The target was a bacterial 4-fold beta flower domain-containing protein.

Target sequence: METTLYDHKGNPVCYLENDGIFYLFDGKQAGYIEENIVYAFTGHHLGWFEEGWIRDHKGRRVFYTSSATGSGPVTPTRHAKPLKASKRGPIKKEIRHRPRVKPVKSSSWSALSGEMFFYQ

Starting nanobody, numbered sequentially along the chain: QVQLQESGGGLVQAGGSLRLSCAASGSLSSDSVMGWYRQAPGKLRELVAAILSSGSTNYADSVKGRFTISRDNAKNTVYLQMNSLKAEDTAVYYCNARDYLPTYLVIYWGQGTQVTVSS

Backbone model:
């Protein structure tokens, strides 16, 4: 089962597979999840995936999914997904940094959007 | 195998400027991501700026408006123009490249260059 992640304009950015990897639609591996914690392949902690949302270090919304729940503004209309290219090969994960303390959830959208969220 | 070589670090007074360069010893793919990270003593390495081969950029909040990342794909070189330097910018600056090859991703790190900002 896969989960598509949409930005604040409803554009599909990436999808999460059962292997815990976030894939861009061109097949590049962007990042990964460990439990509900989102990481870059450099080991940097990026945020959290909870209740159908990815949130940044300030608790602001980065991406939503079709299962997004909770109070706040209505999610944007989702745009059509592109076709998925062949997945690129495996990536060595660097040693993970300690996760930051989880902030209070914000109703605001993050200034980070799109694939650049993964290149922190 | 690609090696990254930083240059341009040094001692500078607060308010001053430095330009860092990082040259890769070989060609990177058209999908590569290059960037600068920094690490002060006792702290985790943190992003300063990243740039895609397309020219799209991302900056840490602490450096927005003061630092500019740029890239010369023909020279396989990334630059960091650092203006309005503050004592808090003192760190070892590391070049990074994420090279997306068809079958795998390779991550390269430079050895680092010291930047020291004095008052």
């Amino acid at each position: 089962m896969e989960t598509t992640l949409y930005d604040h304009k409803g554009n599909p950015v990436c999808y999460l597979e059962n292997d815990g990897i976030f894939y861009l639609f061109d097949g590049k591996q962007a990042g990964y999840i460990e439990e509900n914690i989102v990481y870059a392949f450099t080991g940097h902690h990026l945020g959290w995936f909870e209740e159908g949302w990815i949130r940044d270090h300030k608790g602001r919304r980065v991406f939503y999914t079709s299962s997004a729940t909770g109070s706040g503004p209505v999610t944007p209309t989702r745009h059509a997904k592109p076709l998925k290219a062949s997945k690129r090969g495996p990536i060595k994960k660097e040693i993970r940094h300690r996760p930051r303390v989880k902030p209070v959830k914000s109703s605001s959208w993050s200034a980070l959007s799109g694939e650049m969220f993964f290149y922190q | 195998q690609v090696q990254l070589q930083e240059s341009g670090g040094g001692l500078v007074q607060a308010g001053g400027s430095l330009r860092l360069s990082c040259a890769a010893s070989g060609s990177l793919s058209s999908d590569s991501v290059m960037g600068w990270y920094r690490q002060a003593p006792g702290k985790l390495r943190e992003l300063v700026a990243a740039i895609l081969s397309s020219g799209s950029t991302n900056y840490a909040d602490s450096v927005k408006g003061r630092f500019t990342i740029s890239r010369d794909n023909a020279k396989n070189t990334v630059y960091l123009q650092m203006n309005s330097l503050k004592a808090e910018d003192t760190a070892v600056y590391y070049c990074n490249a994420r090279d997306y090859l068809p079958t795998y991703l390779v991550i390269y790190w430079g050895q680092g260059t010291q930047v020291t900002v004095s008052s």

All structures and outcomes here were predicted by computation, and none was tested experimentally.

## Mutant 1: V33N/P102V

By the model's reckoning, V33N/P102V bound about as well as the starting nanobody, which remained the working design. In CDR1, Val33 had rested against target Tyr119, and asparagine kept that contact while adding a hydrogen bond. CDR3 position 102 only grazed target Arg88 and Gly89 with either side chain. Binder Asp31 lost its packing against target Lys28, perhaps offsetting the new bond.

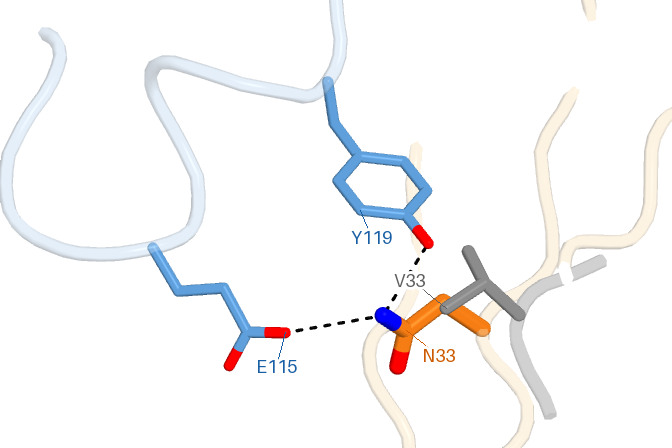
V33N beside target Glu115 and Tyr119, with the old side chain gray, the new one orange and target residues blue. Only one of the repeated predictions is pictured each time, with dashes for its possible hydrogen bonds; the discussion ignores those that don't recur across predictions.

## Mutant 2: V33S

Set against the working design, V33S was predicted to bind about the same. The smaller serine scarcely reached target Tyr119. Binder Asp31 gained a salt bridge to target Lys28, while binder Ile107 lost contact with target Glu94. Valine stayed.

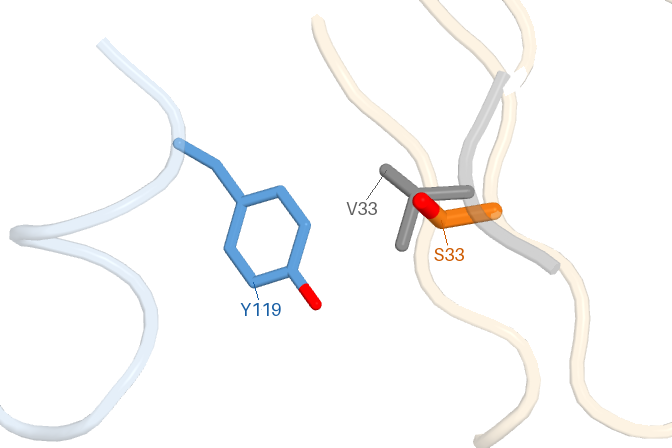
V33S beside target Tyr119.

## Mutant 3: S56G/R98S

After S56G/R98S, the binder showed a loss in predicted affinity. Ser56 in CDR2 had only brushed target Met116, whereas Arg98 in CDR3 had lain against target Tyr119. Shortening the arginine may have removed useful packing, but the swaps came together and the mutant could not be placed reliably.

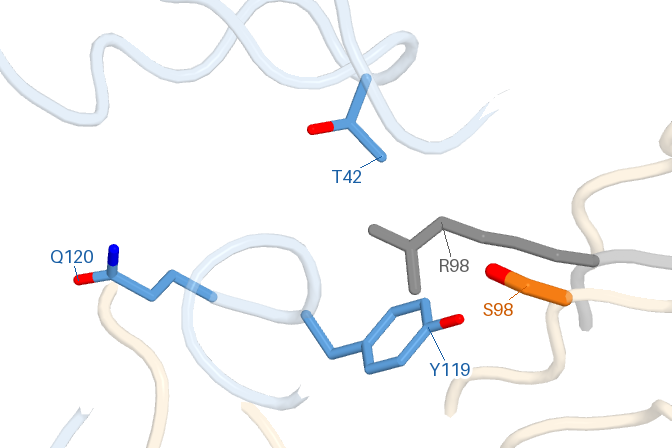
R98S with target Thr42, Tyr119 and Gln120.

## Mutant 4: L101M/Y104W

The binder was altered by L101M/Y104W, and its modelled grip stayed much as it was. Both CDR3 positions remained peripheral, 101 skimming target Arg88 and 104 skimming target Gly89 and Pro90. The larger ring found no extra packing, and neither swap was kept.

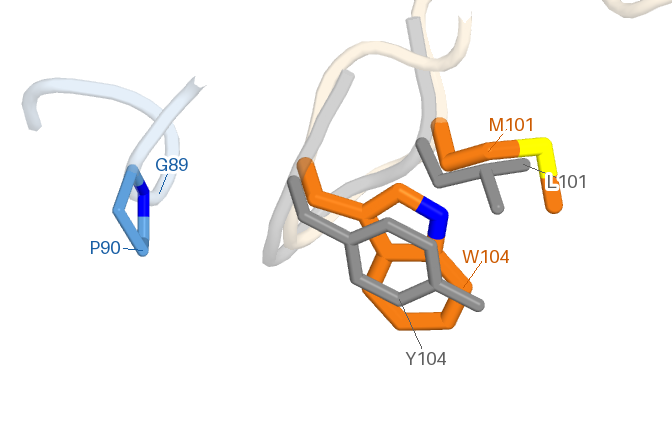
Y104W and L101M with target Gly89 and Pro90.

## Mutant 5: D31W/P102W

The modelled interface after D31W/P102W was plausibly less stable. Binder Asp31 had leaned on target Lys28 and formed a salt bridge with target Arg88, while binder Pro102 made little contact. Tryptophan cannot supply that negative charge, though with two bulky swaps and no dependable pose, the cause remained uncertain.

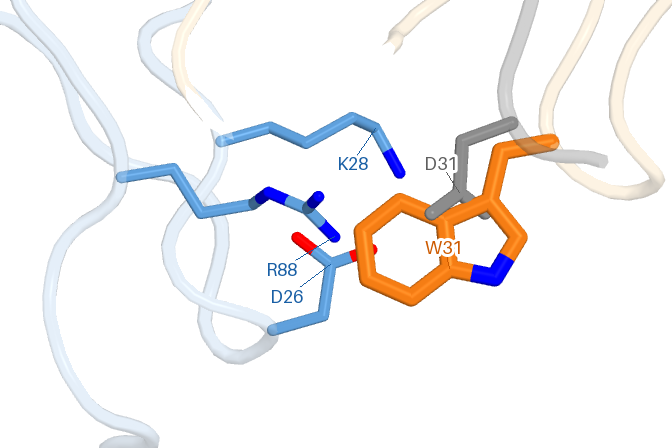
D31W with target Asp26, Lys28 and Arg88.

## Mutant 6: V33E/L52F/I107V

The model judged V33E/L52F/I107V a far weaker binder than the working design. Binder Val33 had contacted target Tyr119, and binder Leu52 had covered target Glu115, Met116 and Tyr119. Binder Ile107 had met target Phe41, Thr42 and Glu94. Three hydrophobic contacts thus changed in charge or size at once, and no trustworthy complex emerged to separate their effects.

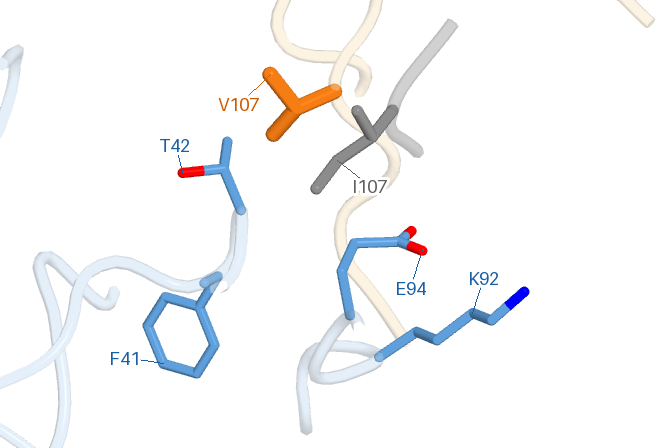
I107V with target Phe41, Thr42, Lys92 and Glu94.

## Mutant 7: Y100I/T103N

Compared with the working design, Y100I/T103N was expected to bind more weakly. Binder Tyr100 had pressed against target Lys28 and hydrogen-bonded to the backbone of target Gln29, a bond isoleucine's side chain cannot make. Binder Thr103 had bonded to target Gly89 through backbone atoms alone. Losing the tyrosine was a plausible cause, but the mutant's placement was uncertain.

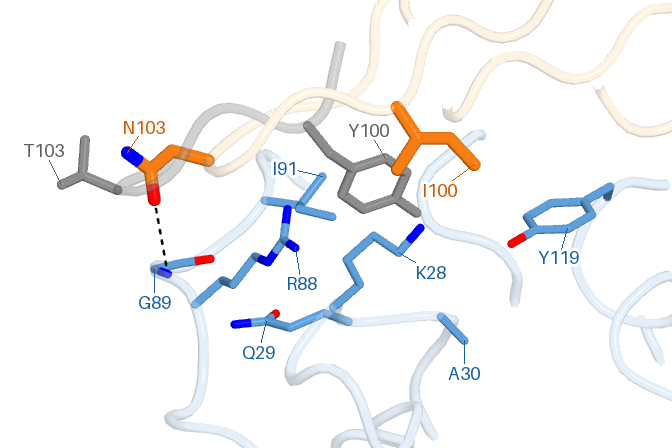
Y100I and T103N with target residues including Lys28, Gln29 and Gly89.

## Mutant 8: S56T

After S56T, computed affinity was roughly level with the working design. Like serine, threonine hardly reached target Met116. Backbone hydrogen bonds from binder Arg45 and Thr103 to target His44 and Gly89, respectively, disappeared without evident cost. The swap was not adopted.

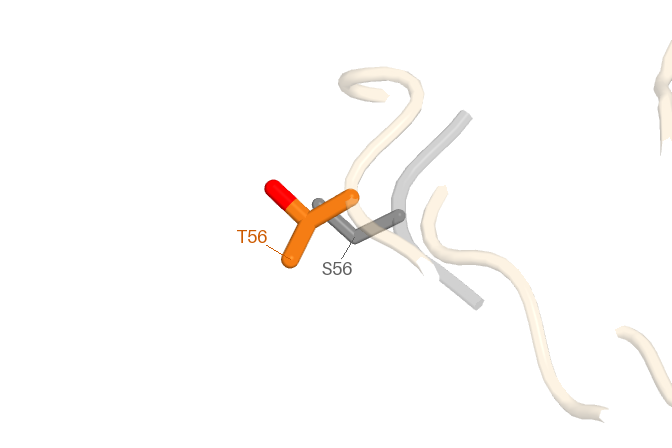
S56T, with no target residue near enough to draw.

## Mutant 9: R98Y

Altering the binder by R98Y tightened its predicted grip. Tyrosine preserved arginine's contact with target Tyr119 and also reached target Thr42, suggesting that a broad, rigid ring suited this uncharged patch better than a flexible cation. Although binder Ile107 lost contact with target Glu94, this mutant became the working design.

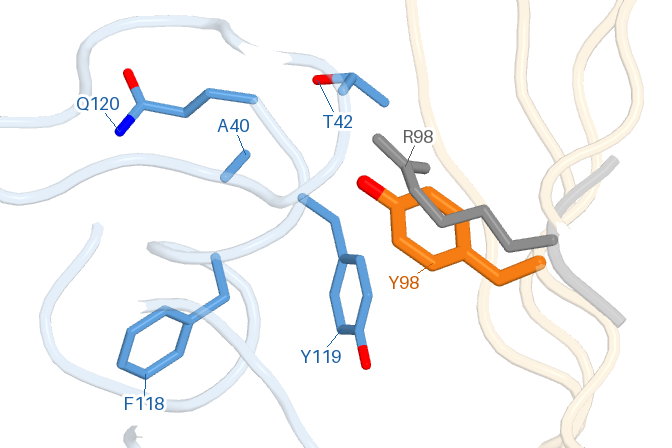
R98Y with target Ala40, Thr42, Phe118, Tyr119 and Gln120.

## Mutant 10: L52I/Y100W/Y104G

With L52I/Y100W/Y104G, the computed interface was plausibly more stable, and all three swaps were carried forward. In the working design, Tyr100 had touched target Lys28, with a backbone hydrogen bond to target Arg88 and another bond to target Tyr119. Tryptophan instead packed against all three and bonded to the backbone of target Gln29.

Binder position 52 still contacted target Met116 and Tyr119, and 104 remained marginal. The wide indole, well suited to lying against lysine and arginine, offered the likeliest explanation, though it was not tested alone.

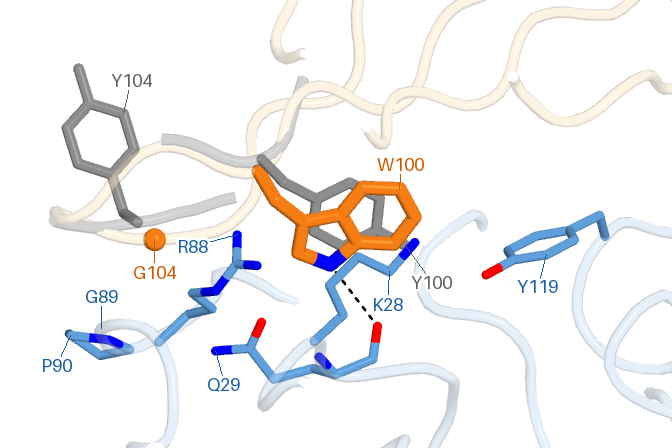
Y100W and Y104G with target Lys28, Gln29, Arg88, Gly89, Pro90 and Tyr119.

## Mutant 11: V33T/Y98G

By the model's estimate, V33T/Y98G was a weaker binder than the working design. Threonine, shaped much like valine, still met target Tyr119, but glycine gave up the ring's hold on target Thr42 and Tyr119. New contacts elsewhere, including a bond from binder Asn58 to the backbone of target Tyr119, apparently did not compensate.

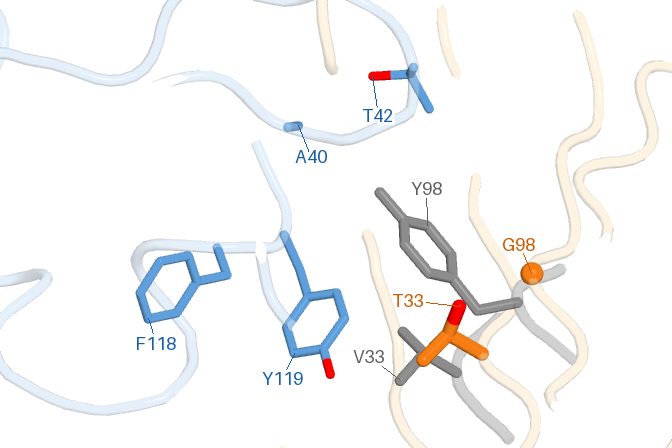
Y98G and V33T with target Ala40, Thr42, Phe118 and Tyr119.

## Mutant 12: T103I/L105Y

Next to the working design, T103I/L105Y was predicted to bind far more weakly. Tyrosine contacted target Phe41 and Ile91 as leucine had, and binder position 103 stayed peripheral. However, binder Asp31 and Trp100 lost their respective hydrogen bonds to target Lys28 and Gln29. The added bulk may have shifted the loops.

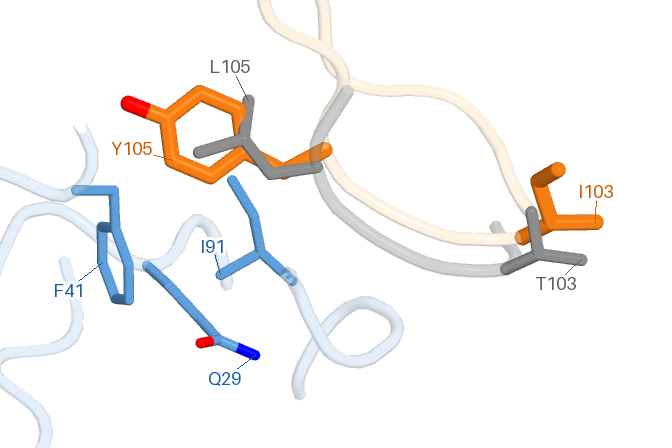
L105Y and T103I with target Gln29, Phe41 and Ile91.

## Mutant 13: D31N/L105H

D31N/L105H brought a large loss in computed affinity. Asparagine removed a negative charge near target Asp26, but that same charge had paired with target Arg88. Histidine introduced a polar ring where leucine had met the target's hydrophobic Phe41 and Ile91. Either swap could have hurt, and the model found no convincing pose.

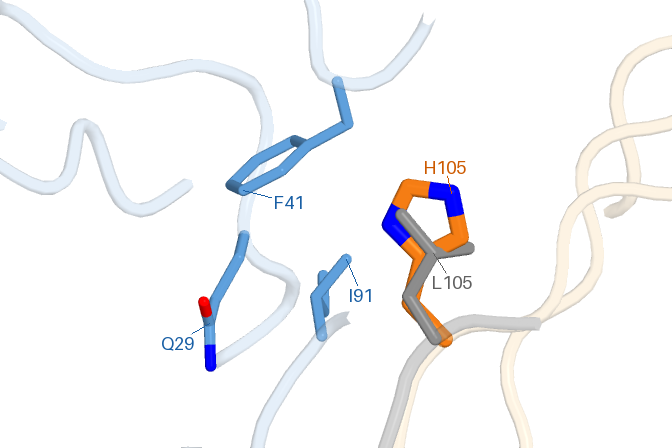
L105H with target Gln29, Phe41 and Ile91.

## Mutant 14: S56T/I107L

The binder was changed by S56T/I107L, and its modelled hold grew tighter. This time Thr56 settled against target Met116. Leu107 retained isoleucine's contacts with target Phe41 and Thr42, while binder Trp109 gained packing against target Glu94. S56T alone had been neutral earlier, so the gain may have depended on leucine or on the intervening swaps. Both entered the working design.

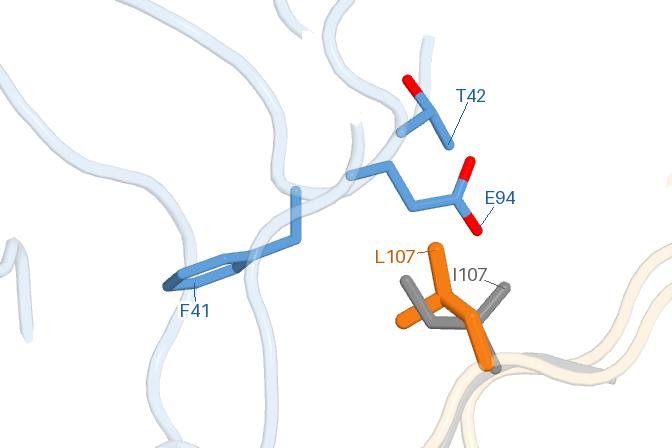
I107L with target Phe41, Thr42 and Glu94.

## Mutant 15: L107V

The predicted interface after L107V was plausibly less stable. Valine lost target Phe41 and only grazed target Thr42 and Glu94, suggesting that it was too short for this patch. In the framework, Tyr37 gained a bond to the backbone of target Gln120, while Leu44 parted from target His97. Binder Leu107 stayed.

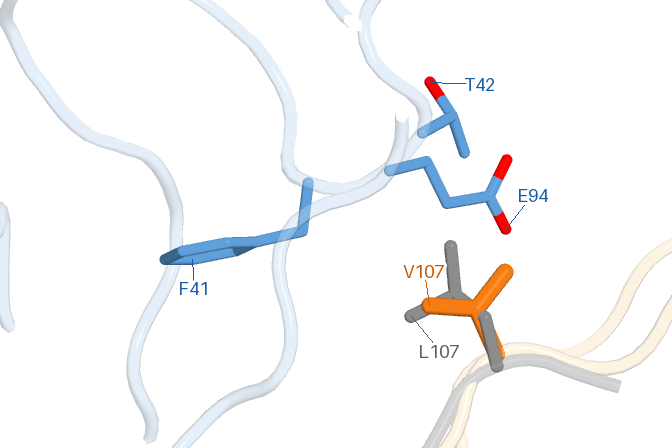
L107V with target Phe41, Thr42 and Glu94.

## Mutant 16: V106D

The model rated V106D a weaker binder than the working design. Neither side chain made lasting contact with the target, and binder Leu107 even gained packing against target Glu94, so the contacts did not explain the loss. Aspartate may have unsettled the shape of CDR3.

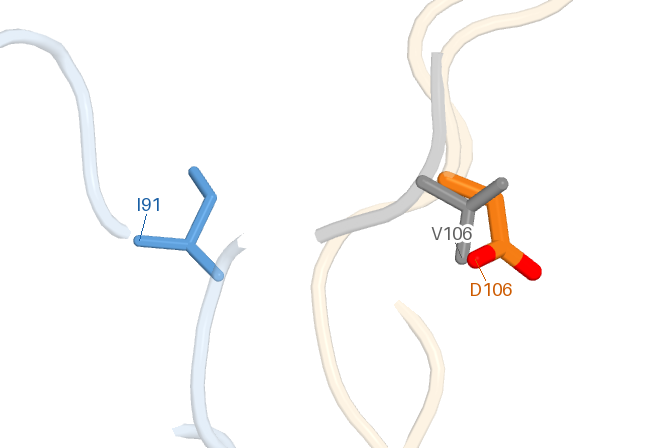
V106D with target Ile91.

## Mutant 17: G104Y/L105T

Relative to the working design, G104Y/L105T was predicted to bind more tightly, and both swaps were kept. The restored Tyr104 remained peripheral. Binder Leu105 had rested on target Phe41, whereas threonine lay against target Ile91 and hydrogen-bonded to target Gln29 and the backbone of Gly89. Its own backbone paired with that of target Pro90.

Binder Leu101 and Pro102 also gained backbone bonds to target Gly89. Binder Tyr98 traded target Thr42 for Ile91, and binder Leu107 left target Phe41. A small hydroxyl-bearing residue may have let CDR3 settle along the target's backbone, although neither swap was isolated.

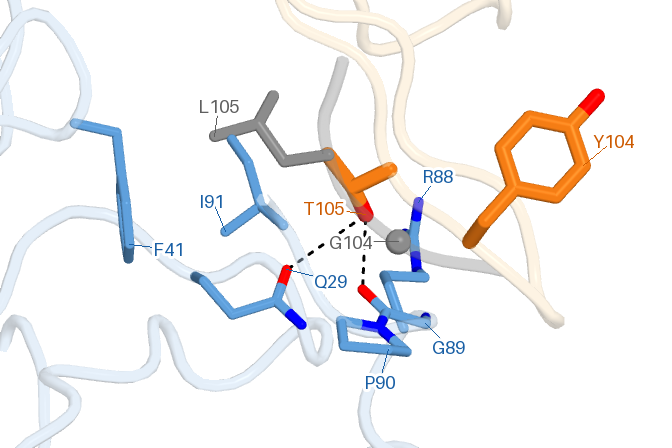
L105T and G104Y with target Gln29, Phe41, Arg88, Gly89, Pro90 and Ile91.

## Mutant 18: D31N/Y98N/L107A

After D31N/Y98N/L107A, expected affinity fell far below that of the working design. The swaps removed the charge paired with target Arg88, the ring against target Ile91 and Tyr119, and most of the side chain touching target Thr42. No reliable pose remained, and the loss could not be assigned to one swap.

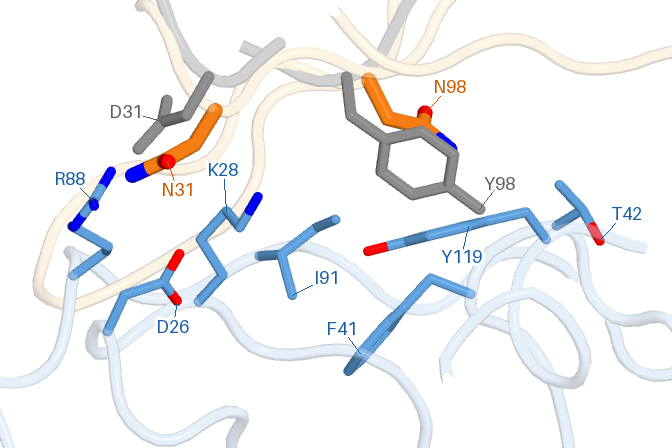
D31N and Y98N laid onto the earlier design's pose, with target residues including Asp26, Lys28, Arg88, Ile91 and Tyr119.

## What the predictions favored

Mutant 17 was the best design overall, carrying L52I/S56T/R98Y/Y100W/L105T/I107L, and was predicted to bind far better than the start.

Final sequence: QVQLQESGGGLVQAGGSLRLSCAASGSLSSDSVMGWYRQAPGKLRELVAAIISSGTTNYADSVKGRFTISRDNAKNTVYLQMNSLKAEDTAVYYCNAYDWLPTYTVLYWGQGTQVTVSS

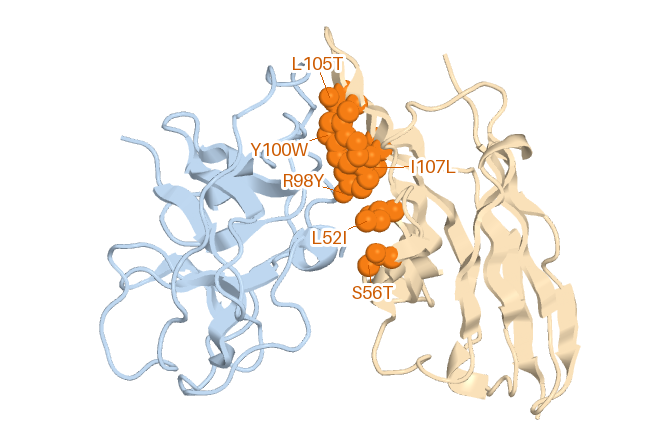
The final complex, with the target pale blue, the binder pale orange and side chains that differ from the start as orange spheres.

Against this largely loop-built site, the predictions favored aromatic rings at binder positions 98 and 100: tyrosine against target Ile91 and Tyr119, and tryptophan across target Lys28, Arg88 and Tyr119. They also favored a small hydrogen-bonding threonine at binder position 105, leucine's reach at 107, and an aspartate at 31 facing target Arg88. Binder Ile52, Thr56 and Asn58 covered target Met116. The framework contributed too, with Tyr37 against target His44 and Gln120, Asp61 paired with target Lys58, and Trp109 bonded to target Glu94.

Binder position 104 tolerated varied side chains, and 33 accepted small neutral ones. The predictions argued against shortening binder Leu107 or placing aspartate at 106. From combined swaps only, they also discouraged removing the binder's charge at 31, putting small residues at 98, losing the ring at 100, or introducing a ring at 105.